# Nanobody replacements against a DNA-binding response regulator

The nanobody covered a surface of a DNA-binding response regulator formed by helices and neighbouring loops, where exposed leucine and phenylalanine side chains lay among acidic residues.

Target sequence: MSNQFILMVEDHYELAATVCEFLEEHGFVIDHARNLDAARNFLKTQPYHLLLLDINLPDGSGYDLCEWLRTDQGKDIPILMLTARDTLDDKLKGFTAGTDDYLVKPFDFNELVMRVKALIKRSLGEVSSSKIQIHDLILDSSTQTVTRAGQAIELPRIQFKLLKILMRNSPKVITKQEIIIELWGDEEPESDALRSHIYNLRKMVDKPFEEKLIHTISGVGLKVAFDAEAH

Starting nanobody: EVQLVESGGGLVQAGGFLRLSCELRGSTFRFYPTAWFRQAPGKEREFVAGMLGKGTYAEFVKGRFTISRDNAKSTVYLQMSSLKPEDTAIYFCARQGGVSPSLSEELFAYWGRGTQVTVSS

Co-folded model of the target and the binder:
Amino acid sequence: MSNQFILMVEDHYELAATVCEFLEEHGFVIDHARNLDAARNFLKTQPYHLLLLDINLPDGSGYDLCEWLRTDQGKDIPILMLTARDTLDDKLKGFTAGTDDYLVKPFDFNELVMRVKALIKRSLGEVSSSKIQIHDLILDSSTQTVTRAGQAIELPRIQFKLLKILMRNSPKVITKQEIIIELWGDEEPESDALRSHIYNLRKMVDKPFEEKLIHTISGVGLKVAFDAEAH
Amino acid sequence: EVQLVESGGGLVQAGGFLRLSCELRGSTFRFYPTAWFRQAPGKEREFVAGMLGKGTYAEFVKGRFTISRDNAKSTVYLQMSSLKPEDTAIYFCARQGGVSPSLSEELFAYWGRGTQVTVSS
């Protein structure tokens, strides 16, 4: 179904090729960046479930990428740092910023896979709980049910997925293009298909209720939030 | 249970050829760096050639030796040509205990028993 995507940032080609091959045998999809500049380009244009990141790169420190990702991009992707032992001992106190785990070279491949899986699982577990609740709107992925103010709401499959996308990302604004990709992948829908689904979703979830939770942010996209405008 | 078994050593005249083999039993060998080291009598063990995807060579072998790998046979080879009396040594196959692009001797955890190469003048 959905693949798990890793960005590996490593300038040593043979190490990167070997790691990528091993991780691909374990079902991951890997992109490889040879420097920080390439890594930033990948991270701006594609989603990843984990960043596998060497500390020393030809155009700077892997810690600079961590800081950039956390502060400038606001992304909380798990980061597994690859480090030399001496560097780890000397730098843990001074450079621990935004990373989730370390793996010291030389590393064992089975340990690499275990740490990658654990970090991704923890991150997905935090995001993909079976129930998502915003105010009195509850979506349960395990039972495929929606309630609003205690009232069951029956939604077609596409509208259920649309609502889940918005609620999972609450209170962030999601662009129409991102929604289209998540709902239809590479298949372009009819020009007004998304608008029609948004209308019908609001008709079921918002219109009968005093508090409106589905918001259009003009020129940007949509979000589900309670009190989002007050903040 | 990583085991390395070298073979192919022997006596050869200067200018000759030998191919050393190292079978890496009980490992996923293609993912870990492997290397050949040598030790002449009374000398310290020294790096000859190593492989992490691609071959890396000590300067003293300068195009005379080639490291290669046969994944189907789980075997690493050292093809030696233009042999010199100075190449006389026990040749050891080794594999790193983890993965590092460095080929420093201290990173190699698994060692074969070695195979003798003797080059007569």

Numbering is sequential along each chain, not by an antibody scheme. All structures and binding effects here were predicted, and none was measured. Each trial was built on and compared with the best design so far, called the template.

## CDR3 and CDR1 at the hydrophobic patch

In the first trial, Val99Phe in CDR3 raised predicted affinity. Valine had rested against target Phe107 and Phe109, with a backbone hydrogen bond to Phe107. Phenylalanine preserved these contacts and also reached target Leu15 and Thr18, while binder Leu52 lost touch with Leu15. The ring probably filled this largely nonpolar patch better, and it entered the template.

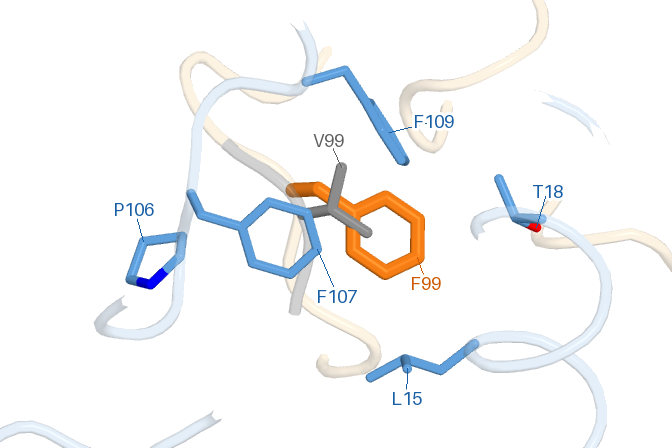
Val99Phe beside target Leu15, Thr18, Phe107 and Phe109, with the old side chain gray, the new one orange and target residues blue. Dashes in these pictures mark polar contacts in a single prediction; only those that persist from model to model count as bonds in the text.

With Gly98Glu + Pro101Arg, predicted affinity fell sharply. Gly98 had grazed target Pro106 and Phe107, and Pro101 had lain against target His12 and Leu15. The variant could not be placed reliably. Either new charge, or the loss of proline's rigidity, may have been responsible.

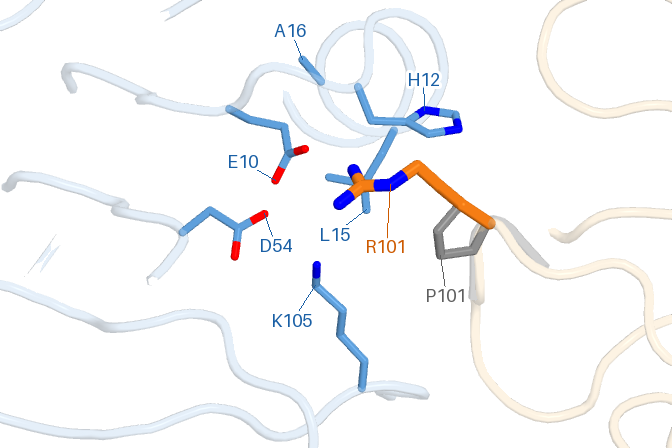
Pro101Arg near target His12 and Leu15, with the variant laid onto the template's pose.

Phe31Tyr in CDR1 caused a large fall in predicted affinity. Phe31 had nestled among target Thr18, Glu21, Phe22, Glu25 and Phe109, whereas the variant had no dependable binding mode. As only a hydroxyl was added, the site probably lacked room for it.

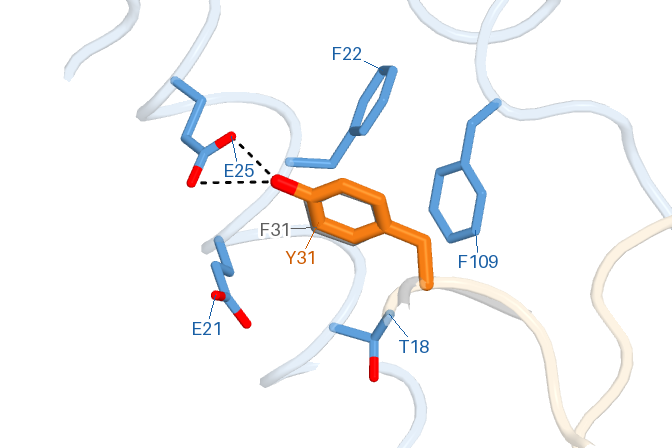
Phe31Tyr among target Thr18, Glu21, Phe22, Glu25 and Phe109.

Arg30His + Gly98Asp + Phe99His lowered predicted affinity steeply, leaving the pose uncertain. The trial removed the arginine that formed salt bridges with target Glu21 and Glu25, added an acid near an acidic surface, and made the ring at 99 more polar. These possible costs could not be separated.

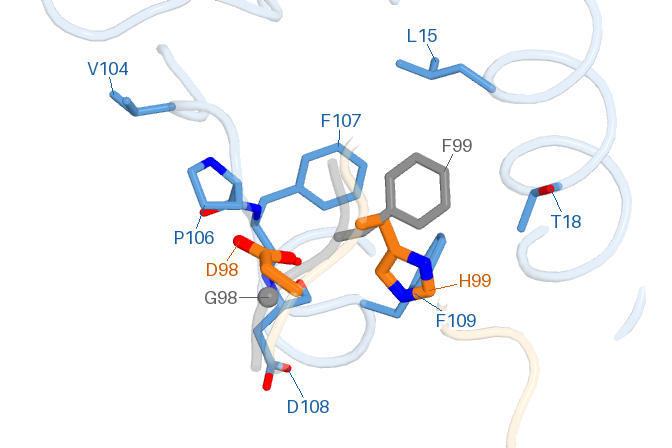
Phe99His and Gly98Asp near target Leu15, Pro106, Phe107 and Asp108, with the variant laid onto the template's pose.

Predicted affinity fell heavily with Phe99Trp, and no credible complex emerged. The larger indole was probably a poor fit for the space that phenylalanine occupied between target Leu15, Thr18, Phe107 and Phe109.

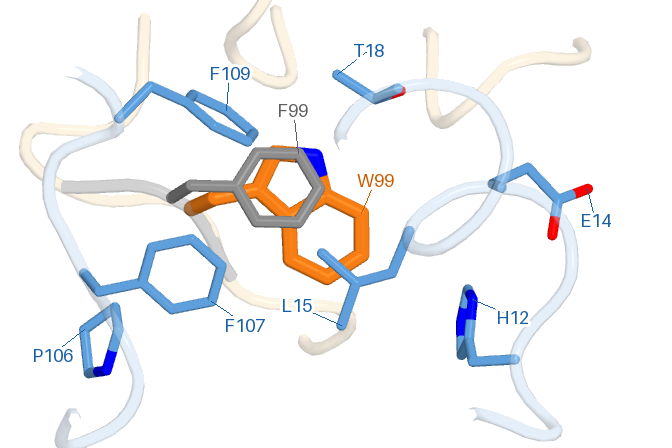
Phe99Trp beside target Leu15, Thr18, Phe107 and Phe109.

Gly98Lys raised predicted affinity. Where glycine had only brushed target Pro106 and Phe107, lysine lay against both, although binder Ser100 lost its contact with Pro106. No salt bridge appeared, so the gain plausibly came from lysine's hydrocarbon stretch covering these nonpolar residues. The replacement was kept.

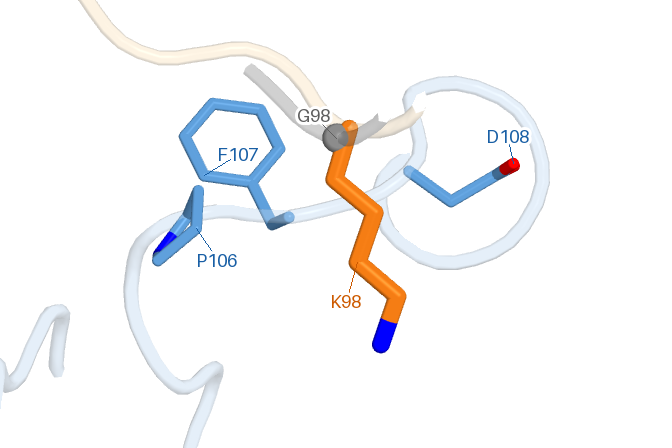
Gly98Lys beside target Pro106, Phe107 and Asp108.

Tyr32Ser produced a large fall in predicted affinity. The CDR1 tyrosine had leaned on target Phe109 and hydrogen-bonded to its backbone. The variant's placement was unreliable, probably because serine retained a hydroxyl but lacked both the ring and the reach.

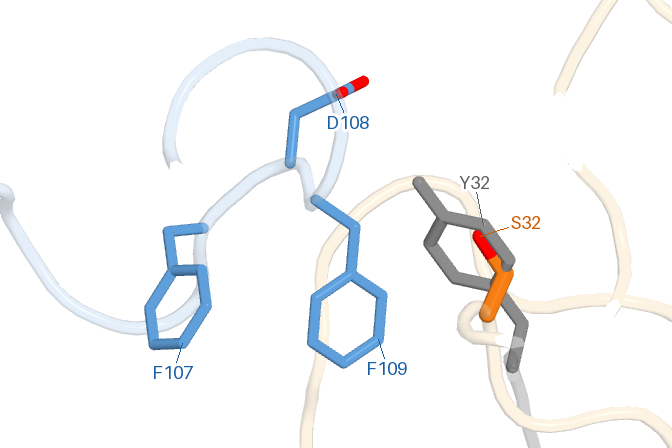
Tyr32Ser near target Phe107, Asp108 and Phe109.

## The three loops along the helical face

For Gly53Lys + Phe99Trp, predicted affinity dropped sharply and the pose was unresolved. Gly53 in CDR2 had made no lasting target contact. Since tryptophan at 99 had already been damaging alone, the trial revealed little about the lysine.

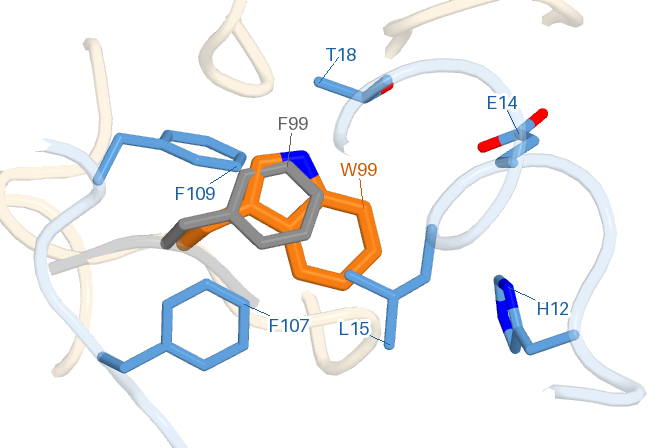
Phe99Trp near target Leu15, Thr18, Phe107 and Phe109.

Phe31Ile + Tyr32Trp + Phe99Tyr brought a steep fall in predicted affinity, with no trustworthy pose. All the original rings had touched target Phe109. Reshaping them together presumably disrupted the fit around it, but no single replacement could be blamed.

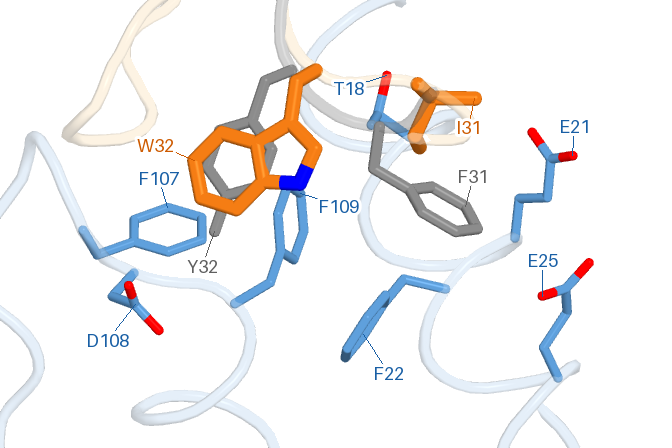
Phe31Ile and Tyr32Trp near target Phe22, Asp108 and Phe109, with the variant laid onto the template's pose.

Predicted affinity rose with Thr28Asn + Gly53Lys + Ser102Asp. None of the original residues had engaged the target consistently. Lys53 now lay along target Glu14 and Ala17 and formed a salt bridge with Glu21, while binder Leu52 gained contact with target Thr18. Asn28 skimmed target Phe22 and Asn110, and Asp102 stayed uninvolved. A long cationic side chain suited this acidic helix, although its contribution was not isolated. All three replacements were carried forward.

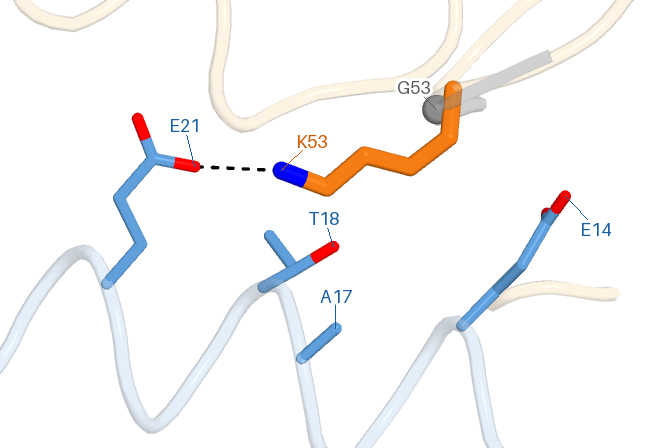
Gly53Lys beside target Glu14, Ala17, Thr18 and Glu21.

Phe31Pro lowered predicted affinity greatly. Proline still touched target Phe22 and Phe109 but lost the phenyl ring's contacts with Thr18, Glu21 and Glu25. It probably underfilled the site and may also have constrained CDR1.

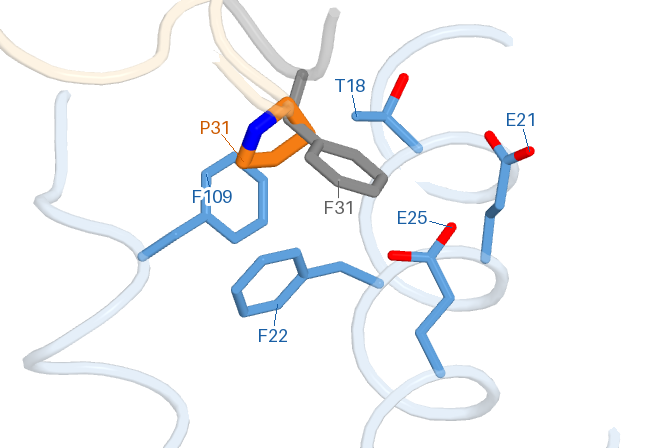
Phe31Pro among target Thr18, Glu21, Phe22, Glu25 and Phe109.

Phe29Ser + Leu52Ile gave a rise in predicted affinity and became the template. Neither residue at 29 made steady target contact, and Ile52 kept leucine's contact with target Glu14 while losing Thr18. The contacts did not explain the gain or show which replacement supplied it.

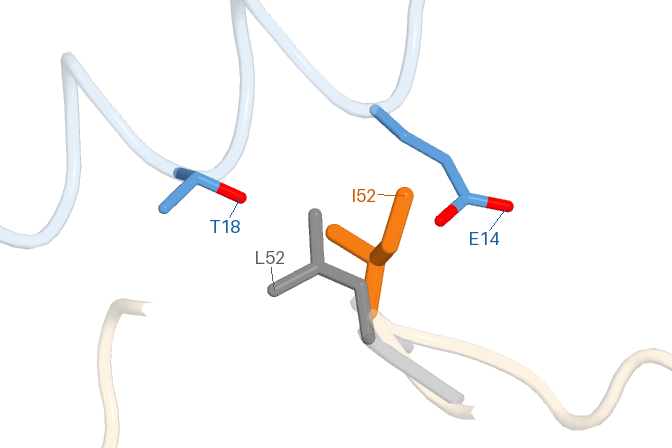
Leu52Ile beside target Glu14 and Thr18.

## The polar rim and the centre of the interface

Arg30Lys left predicted affinity essentially unchanged. In this template, arginine formed a salt bridge with target Glu25, and lysine did the same, suggesting that either positive group served. Arginine was retained.

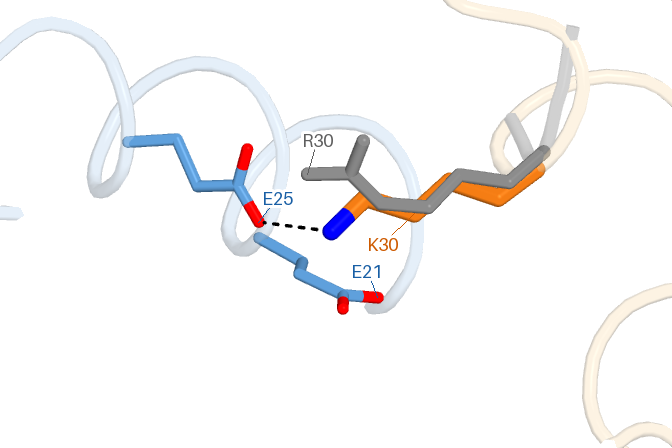
Arg30Lys near target Glu21 and Glu25.

With Phe99Lys, predicted affinity fell steeply and the binder had no convincing placement. Exchanging the ring for a flexible, charged chain probably sacrificed packing against target Leu15, Thr18, Phe107 and Phe109 and put a charge in largely nonpolar surroundings.

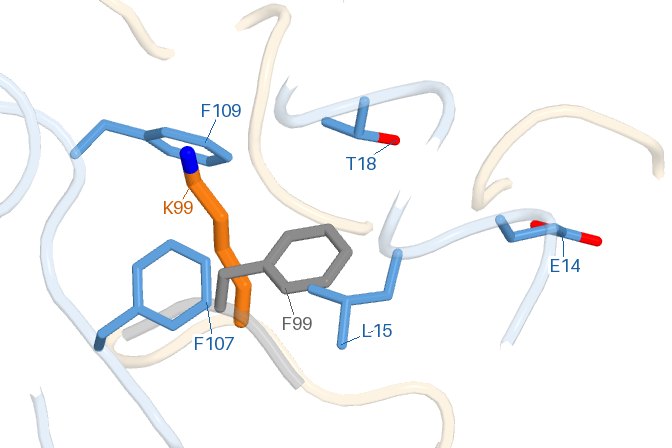
Phe99Lys near target Leu15, Thr18, Phe107 and Phe109, with the variant laid onto the template's pose.

Asn28Gly + Phe99Val led to a large fall in predicted affinity. Glycine lost the hydrogen bond that Asn28 made to target Asn110 in this template. Valine kept the backbone bond to target Phe107 and contact with Phe107 and Phe109, but no longer reached Leu15 or Thr18. Around target Thr18, binder Ile52 gained contact and Phe31 traded packing for a backbone hydrogen bond. The earlier comparison of valine and phenylalanine implicated position 99, though both replacements may have contributed.

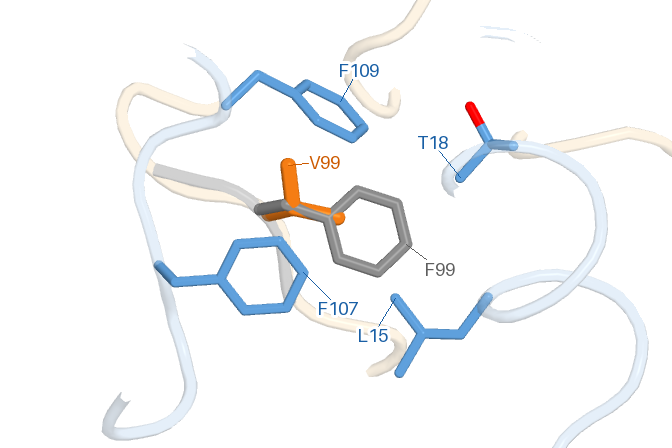
Phe99Val beside target Leu15, Thr18, Phe107 and Phe109, with the template laid onto the variant's pose.

Tyr32Trp + Lys53Asn + Phe99Trp sharply reduced predicted affinity and yielded no reliable pose. The trial removed the tyrosine that hydrogen-bonded to target Asp108 and the Phe109 backbone, along with the lysine paired with target Glu21. Tryptophan at 99 could by itself have accounted for the fall.

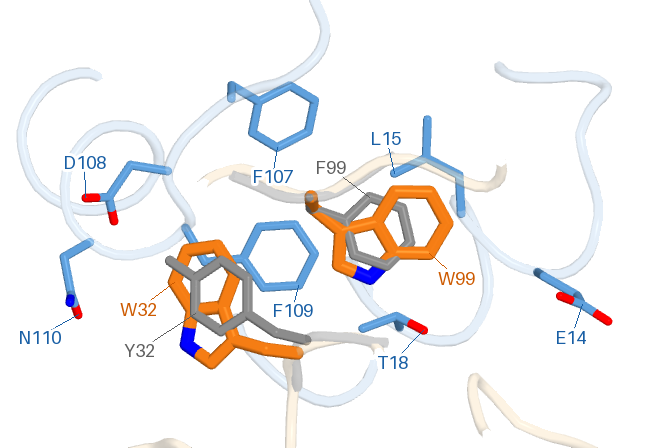
Phe99Trp and Tyr32Trp near target Leu15, Phe107, Asp108 and Phe109.

## What the predictions favored at this surface

The best design carried Thr28Asn + Phe29Ser + Leu52Ile + Gly53Lys + Gly98Lys + Val99Phe + Ser102Asp. Its predicted affinity was far above that of the starting nanobody, and its interface was modelled with confidence.

Final nanobody: EVQLVESGGGLVQAGGFLRLSCELRGSNSRFYPTAWFRQAPGKEREFVAGMIKKGTYAEFVKGRFTISRDNAKSTVYLQMSSLKPEDTAIYFCARQGKFSPDLSEELFAYWGRGTQVTVSS

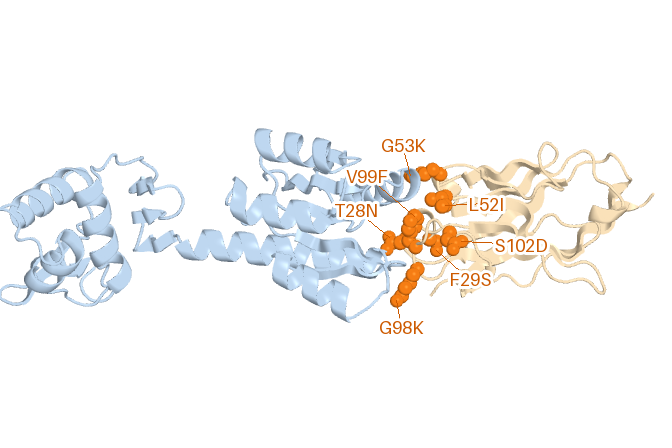
The final complex, with the target pale blue, the binder pale orange and side chains that differ from the start as orange spheres.

The predictions favored closely fitted aromatic rings around target Phe109. Binder position 99 preferred phenylalanine, which spanned from target Leu15 to Phe109 while its backbone bonded to Phe107. Position 31 preferred phenylalanine against target Phe22, and position 32 was well served by tyrosine, which combined packing with hydrogen bonds.

At the rim, they favored long, positive side chains: arginine or lysine at binder position 30 for target Glu25, lysine at 98 over target Pro106 and Phe107, and, with less direct evidence, lysine at 53 for target Glu21. Binder Asn28, Ile52 and Pro101 added contacts with target Asn110, Glu14 and His12, respectively, but were never varied alone.

The replacements to avoid, according to the models, were tryptophan, lysine or valine at binder position 99, tyrosine or proline at 31, and serine at 32. Acids at 98 appeared only in combinations that lowered predicted affinity, so their individual cost remained uncertain.